Nanobody design against a bacterial transposase IS200-like domain-containing protein

The starting design is a 121-residue nanobody that meets the target with all three CDRs and part of its framework. Structures and binding outcomes are all computed, the outcomes reflecting how a structure predictor rates each variant's interface.

Target: MPDYRRAIVPGGTFFFTVVTFDRNPILTSDLSRQTLRRAWKTIQRKHPFKCDTICLLPEHLHCMWTLPENDSNYSLCWAAIKALFSKYYLITGGADGSRSISRQRKGGAAIWRRRYWEHCIRDEQDYKRHVDYIHYNPVKHNLVKNVSEWKWSSFHRYKAKGYYPDGWGENDTEVLTVAGEFGE

Starting nanobody: QVQLVESGGGSVQAGGSLRLSCAASGVILRLYGVGWFRQAPGKQREFVAAIIGSGGATYYADSVKGRFTITRDNAKNTMYLQMDSLKPEDTAVYYCNAGQPEVGGLDDDYWGQGTQVTVSS

Backbone model:
């Protein structure tokens, strides 16, 4: 039996990969984005984690959170977000009048995988490596050719703020050579 | 109510130094991506420096690397910008910023009112 433990680093910054059940590609629909925003804001108000970086893909998301000082309970936050998303998604999934995968799953399926990947950010280089991985991820998955073409990403905020030079993410062999495990 | 209050601006000769401060209330700066931006007359607001995450990862515009240093004092809930080797092209209103991305969209950040920095040749 593998000896696996969640990181307990109060006030740390953490990278997450969270995946839908069976990699069902539901997350980027208008309904899912609205629903996830509702769940996320609700839990964030109760447990004020800070989201540093996020990219939403059809069947998974990557993000980075910084927790309040003396707080290490990101597991509670994810459990609550997933539960509230599932509740709202199933209630509103039929309201738009579309036949969807969510109606098939209402009868007994989880919407999310139970487990998620987490990594505690160790230092500045590790931080920047994970930020770049998150923003490059749609290109890595062949969803777009350039990172600027993916709407559901904090890349646009980072670019607007000037954190990236012009042209970053367009011919990025440097990003493609980044080593490490990212929970995909 | 979130408030960001800049101070430490002023006039200085080229080659001089200034230290800007941004004191925050209603938000914990350690939990926000925080940074400095500046706007010269007739120009768009541009990025200067940012400090993000629990470990204080820093980002700098190329035009200020090696001359400016951003730091954060979590106990005082205050962010600083040490500006050394100042040049006339650093003349601008400097703004403190704090914020975070929102899931699935861009969100408005909190901004200070700005502090003037003037560098004479």
């Amino acid at each position: 039996m593998p000896d696996y433990r969640r990181a307990i680093v109060p006030g740390g910054t953490f990278f997450f990969t969270v995946v839908t059940f069976d990699r069902n590609p539901i997350l980027t629909s208008d309904l899912s984005r609205q629903t996830l925003r509702r769940a996320w804001k609700t839990i964030q108000r109760k447990h004020p984690f800070k989201c540093d970086t996020i990219c939403l893909l059809p069947e998974h998301l990557h993000c980075m959170w910084t927790l309040p000082e003396n707080d290490s309970n990101y597991s509670l936050c994810w459990a609550a977000i997933k539960a509230l998303f599932s509740k709202y998604y199933l209630i509103t999934g039929g309201a738009d009048g579309s036949r969807s995968i969510s109606r098939q799953r209402k009868g007994g399926a989880a919407i999310w995988r139970r487990r998620y990947w987490e990594h505690c950010i160790r230092d500045e280089q590790d931080y920047k490596r994970h930020v770049d991985y998150i923003h490059y991820n749609p290109v890595k998955h062949n969803l777009v050719k350039n990172v600027s073409e993916w709407k559901w990403s904090s890349f646009h905020r980072y670019k607007a703020k000037g954190y990236y030079p012009d042209g970053w993410g367009e011919n990025d062999t440097e990003v493609l050579t980044v080593a490490g495990e990212f929970g995909e | 109510q979130v408030q960001l209050v800049e101070s430490g601006g002023g006039s200085v000769q080229a080659g001089g130094s200034l230290r800007l401060s941004c004191a925050a209330s209603g938000v914990i700066l350690r939990l926000y991506g925080v940074g400095w931006f500046r706007q010269a007359p007739g120009k768009q607001r541009e990025f200067v420096a940012a400090i993000i995450g629990s470990g204080g990862a820093t980002y700098y515009a190329d035009s200020v690397k090696g001359r400016f240093t951003i730091t954060r004092d979590n106990a005082k809930n205050t962010m600083y910008l040490q500006m050394d080797s100042l040049k006339p092209e650093d003349t601008a209103v400097y703004y403190c910023n704090a914020g975070q991305p929102e899931v699935g969209g861009l969100d408005d950040d909190y901004w200070g009112q700005g502090t003037q920095v003037t560098v004479s040749s």

Numbering runs sequentially along each chain, without an antibody scheme. In CDR1, Arg30 hydrogen-bonds to the backbone of target Gly11 and Leu67. In CDR2, Ser54 and Thr58 hydrogen-bond to target Thr13, Glu124 and Lys128. Binder Phe47, Ala50, Ile52 and Tyr59 gather around target Tyr163. CDR3 sets Val103 against target Leu36, Trp40 and Ile54, while its Glu102 and Asp109 form salt bridges with target Lys41, Arg157 and Lys161.

Round 1. Gly99→Lys/Leu106→Asp is predicted to be severely damaging. Gly99 only grazes target Lys50 and Arg157, Leu106 has no consistent contact, and the variant cannot be placed reliably. Lysine may crowd or repel those basic neighbours, but either change could be responsible.

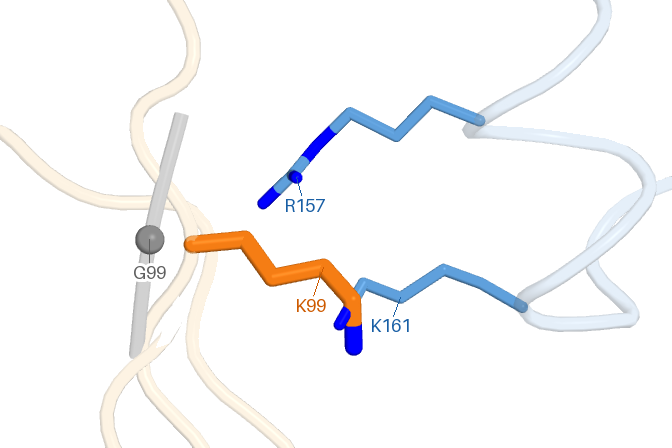
Gly99→Lys overlaid on the earlier pose near target Arg157 and Lys161, with the old side chain gray, the new orange and target residues blue. Throughout, dashed lines are the polar contacts of just the one model drawn; the text goes by what most predictions agree on, which may be fewer bonds.

Round 2. With Leu31→Phe/Gly104→Val, predicted affinity falls. Phe31 keeps leucine's contacts with target Thr66 and Pro68 and adds Phe49, Lys50 and Leu67. Val104 gains packing against target Trp40 and a backbone hydrogen bond to Arg37. Binder Gln100 loses its hydrogen bond to target Gln44, so the extra bulk may come at the expense of fit nearby.

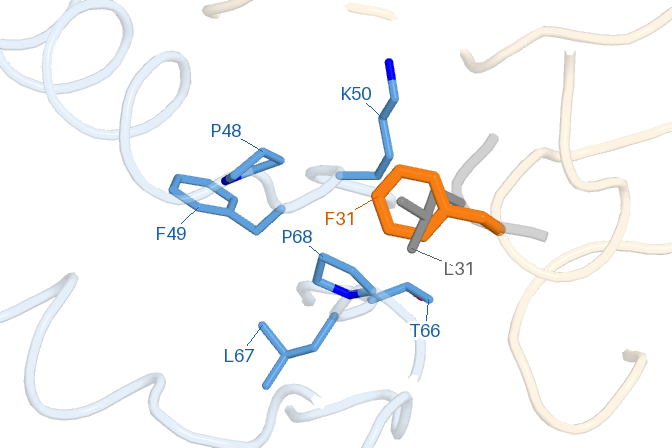
Leu31→Phe among target Phe49, Lys50, Thr66, Leu67 and Pro68.

Round 3. Asn97→Ser/Asp107→Gln is predicted to be tolerated, with about the same affinity, and is not kept. The shorter serine gives up the hydrogen bond to target Lys161, and binder Pro101 leaves target Cys51. Position 107 skims target Arg157 either way. The Asn97 bond appears dispensable here.

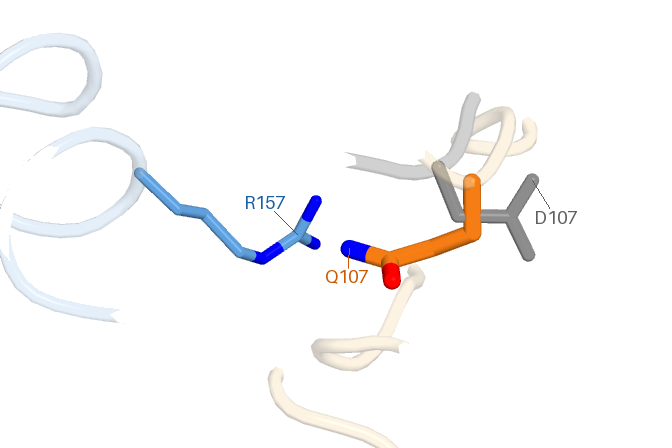
Asp107→Gln beside target Arg157.

Round 4. Ser54→Tyr/Gly99→Pro makes predicted affinity fall sharply, and no dependable binding position emerges. Tyrosine may be too large for the site where serine hydrogen-bonds to target Thr13, while proline would restrict the CDR3 backbone.

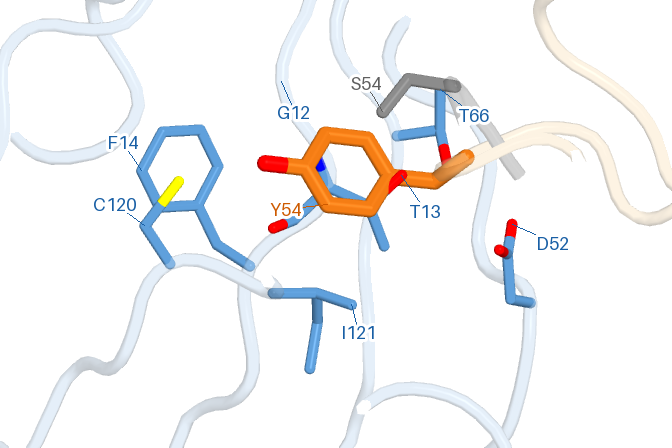
Ser54→Tyr overlaid on the earlier pose near target Gly12, Thr13 and Phe14.

Round 5. Ile52→Arg/Val103→Ile is predicted to be damaging. Arg52 gains a salt bridge to target Glu124 and a hydrogen bond to Tyr127, but abandons Tyr163. Ile103 keeps valine's hydrophobic partners without the backbone bond to target Arg37. Binder Leu106 now touches that arginine, and Arg30 loses both backbone bonds. The new polar contacts seem not to repay these losses.

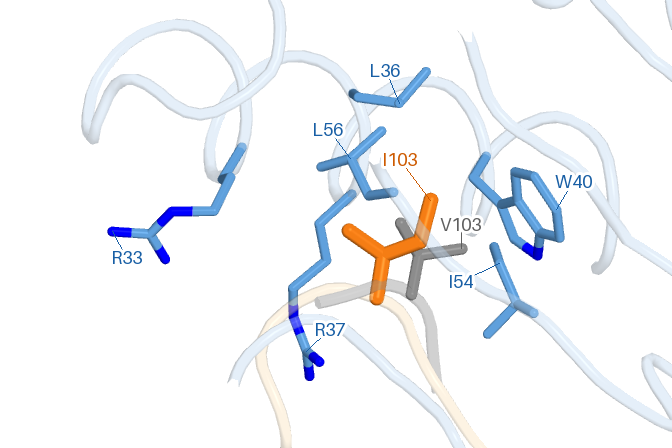
Val103→Ile beside target Leu36, Arg37, Trp40 and Ile54.

Round 6. Predicted affinity falls steeply for Gly99→Val/Gly104→Leu. Both glycines lie at the edge of contact, Gly104 beside target Arg37, and the variant has no trustworthy placement. CDR3 may rely on their small size or backbone freedom.

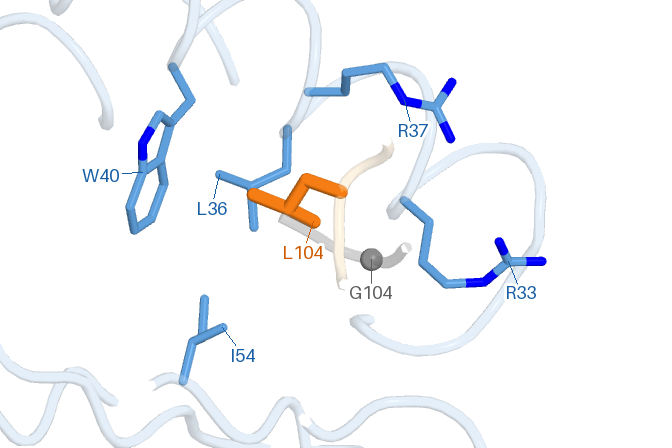
Gly104→Leu near target Arg33, Leu36, Arg37 and Trp40.

Round 7. Ser54→Ala/Asp109→Glu lowers predicted affinity. Glu109 preserves the salt bridges to target Arg157 and Lys161. Ala54 keeps only its backbone bond to target Thr13, losing the side-chain bonds and the contact with Gly12. The missing hydroxyl is the likelier cause.

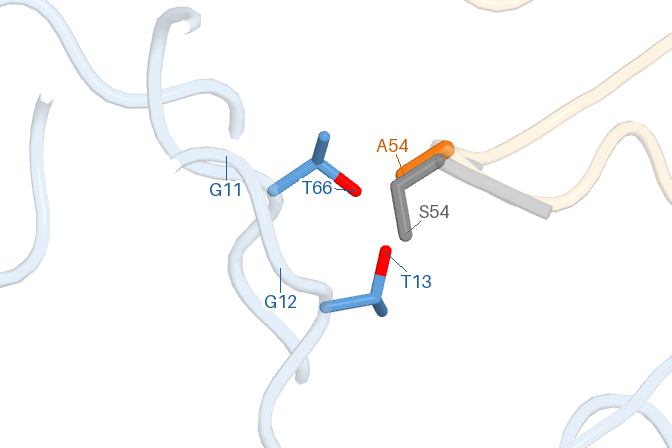
Ser54→Ala beside target Gly11, Gly12 and Thr13.

Round 8. Gly55→Val/Val103→Ile is predicted to be strongly advantageous and becomes the running best. Where glycine made no lasting contact, Val55 rests against target Ile121, Asp123 and Tyr127. Ile103 still meets target Leu36, Trp40 and Ile54, and now packs against Arg37 in place of valine's backbone bond. Since Ile103 also appears in the weaker variant of round 5, the new nonpolar contact at 55 probably contributes most, though neither change is tested alone.

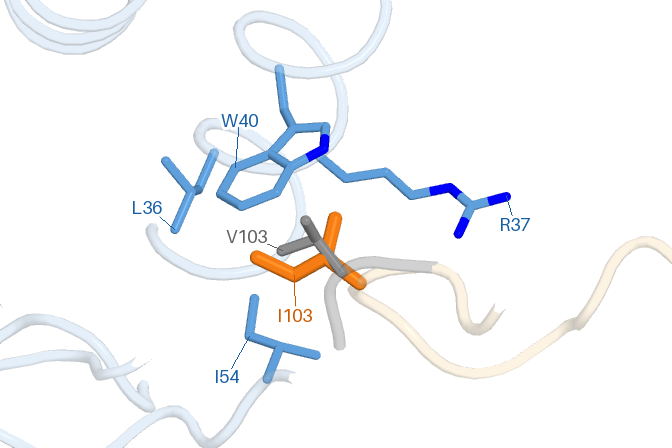
Val103→Ile among target Leu36, Arg37, Trp40 and Ile54.

Round 9. Ala57→Gly/Tyr59→Arg, made on that new design, is predicted to be damaging. Gly57 loses alanine's packing against target Glu124 and Tyr127. Arg59 stays on target Tyr163 but leaves Lys128, whose charge may repel it. Binder Phe47 also slips off Tyr163, and new contacts from binder Ile52 and Asp108 apparently do not compensate.

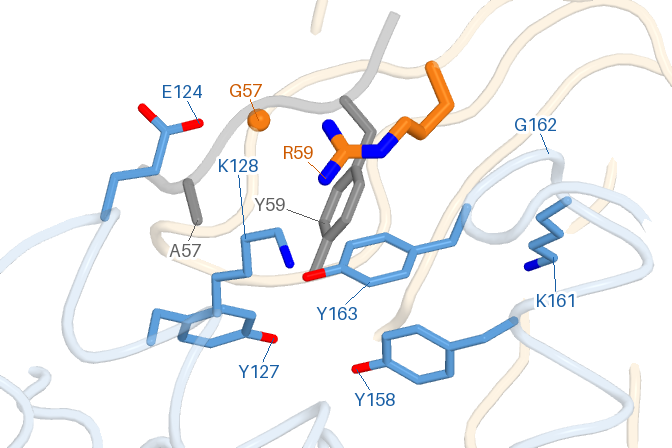
Ala57→Gly/Tyr59→Arg facing target Glu124, Tyr127, Lys128 and Tyr163.

Round 10. With Arg30→His/Ser54→Thr, predicted affinity falls a long way. His30 merely brushes target Thr66, forfeiting arginine's bonds to the Gly11 and Leu67 backbone. Thr54 bonds to target Gly11 and Thr13 but reproduces only part of serine's network with Thr13. Both sites change, so the cost cannot be divided.

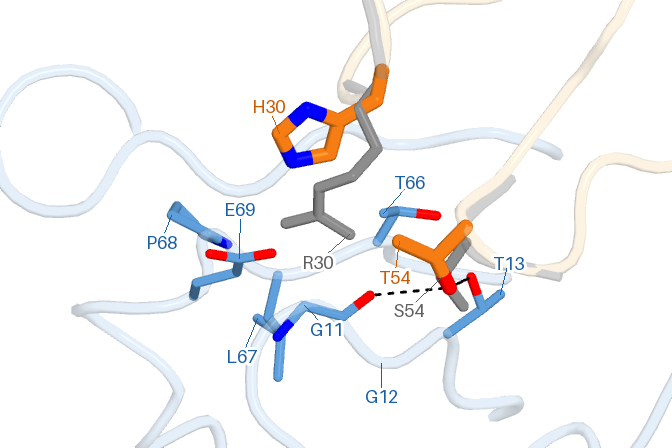
Arg30→His/Ser54→Thr near target Gly11, Thr13, Thr66 and Leu67.

Round 11. Arg30→Asp/Asn97→Tyr is predicted to be highly damaging. Tyr97 trades the hydrogen bond to target Lys161 for packing against it and a bond to Tyr163. Asp30 loses the backbone bonds, plausibly because a short carboxylate has neither arginine's reach nor its hydrogen-bond donors. Target Glu69 nearby may also disfavor an acid.

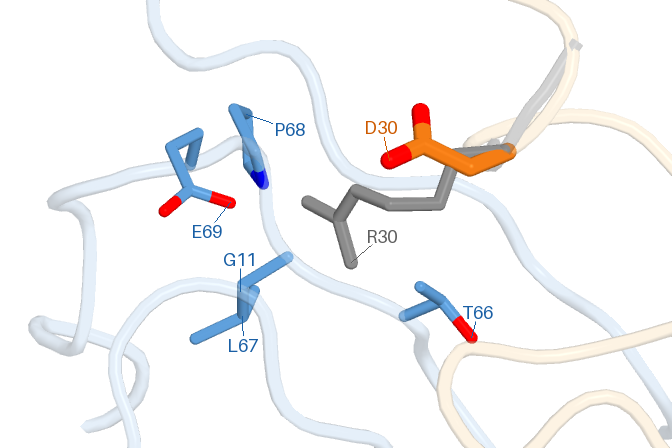
Arg30→Asp near target Gly11, Leu67 and Glu69.

Round 12. Gly53→Arg/Thr58→Tyr brings a large fall in predicted affinity. Gly53 lies lightly against target Thr13, Asp52, Thr66 and Tyr127, whereas arginine engages only Tyr127. Tyr58 drops threonine's bonds to target Glu124 and Lys128. Binder Ile52 gains a backbone bond to target Lys50, but Arg30 comes loose, suggesting that the larger side chains shift the nanobody.

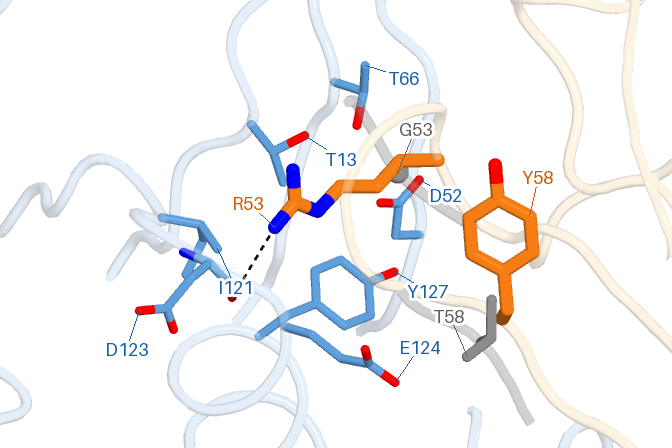
Gly53→Arg/Thr58→Tyr near target Thr13, Asp52, Glu124 and Tyr127.

Round 13. For Arg30→Gln/Val55→Ala, predicted affinity again falls sharply. Glutamine can donate hydrogen bonds, yet makes only glancing contact with target Gly11, Thr66 and Glu69. Ala55 retains target Asp123 but loses Ile121 and Tyr127. Both shorter side chains seem to fall short of their partners.

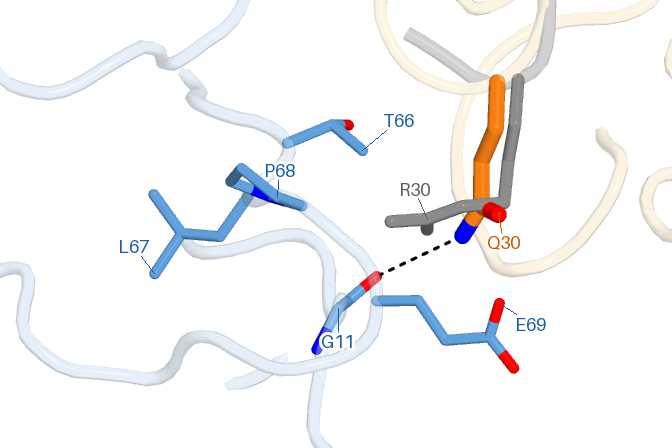
Arg30→Gln near target Gly11, Thr66 and Glu69.

Round 14. Predicted affinity rises with Pro101→Leu/Glu102→Asp, which becomes the running best. Leu101 keeps target Cys51, Ser154 and Arg157 and exchanges Asp52 for Thr53. Asp102 holds the salt bridges that Glu102 by now makes with target Arg37 and Lys41, while binder Gln100 loses its bond to the Cys51 backbone. Leucine may fill the site better, but the contacts do not settle the cause.

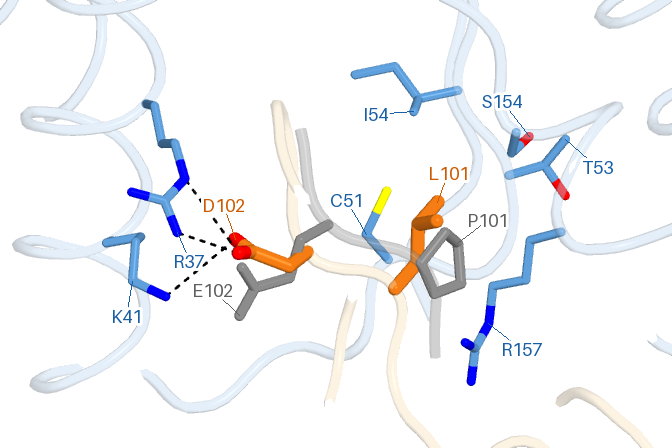
Pro101→Leu/Glu102→Asp among target Arg37, Lys41, Cys51, Thr53 and Arg157.

Round 15. Gly99→Val/Gly104→Leu, the pair from round 6 now made on the updated design, is predicted to be damaging. This time the complex can be placed. Val99 remains peripheral and Leu104 leans on target Arg33 and Arg37, but binder Leu101 loses target Thr53 and Ser154. Replacing the glycines may pull the loop from its seat.

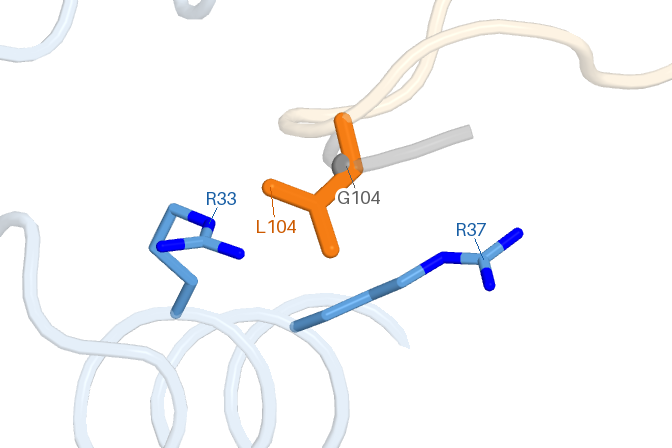
Gly104→Leu beside target Arg33 and Arg37.

The best design overall comes from round 14 and carries Gly55→Val/Pro101→Leu/Glu102→Asp/Val103→Ile. Its interface is modelled with confidence, and its predicted affinity is far above that of the start.

Final nanobody: QVQLVESGGGSVQAGGSLRLSCAASGVILRLYGVGWFRQAPGKQREFVAAIIGSVGATYYADSVKGRFTITRDNAKNTMYLQMDSLKPEDTAVYYCNAGQLDIGGLDDDYWGQGTQVTVSS

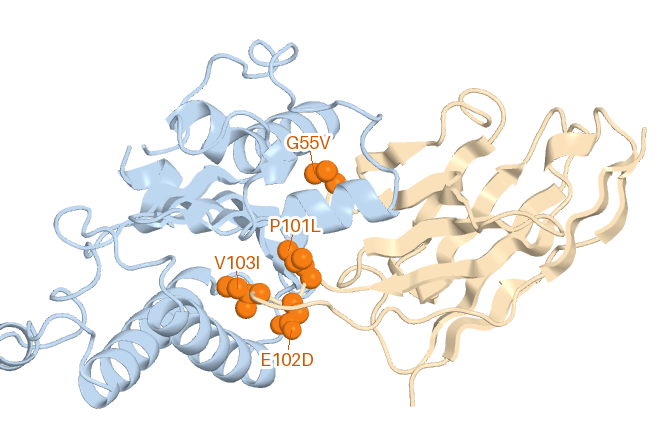
The final complex, target pale blue and binder pale orange, with side chains that differ from the start as orange spheres.

The predictions favor medium-sized aliphatic side chains at three binder positions: valine at 55 against target Ile121 and Tyr127, leucine at 101 against Cys51 and Thr53, and isoleucine at 103 against Leu36, Trp40 and Ile54. Acids at binder 102 and 109 suit the target's Arg37/Lys41 and Arg157/Lys161 pairs. The predictions also favor keeping binder Arg30 for its reach to the target backbone, Ser54 and Thr58 for their hydrogen bonds, and Phe47, Ile52, Ala57 and Tyr59 for packing around target Tyr127 and Tyr163.

They disfavor shortening binder position 30, placing arginine at 52 or 59, and enlarging the glycines at 53, 99 and 104. Because every change comes paired with another, these preferences are inferences, firmest where a pattern repeats, as at 30, 54, 99 and 104.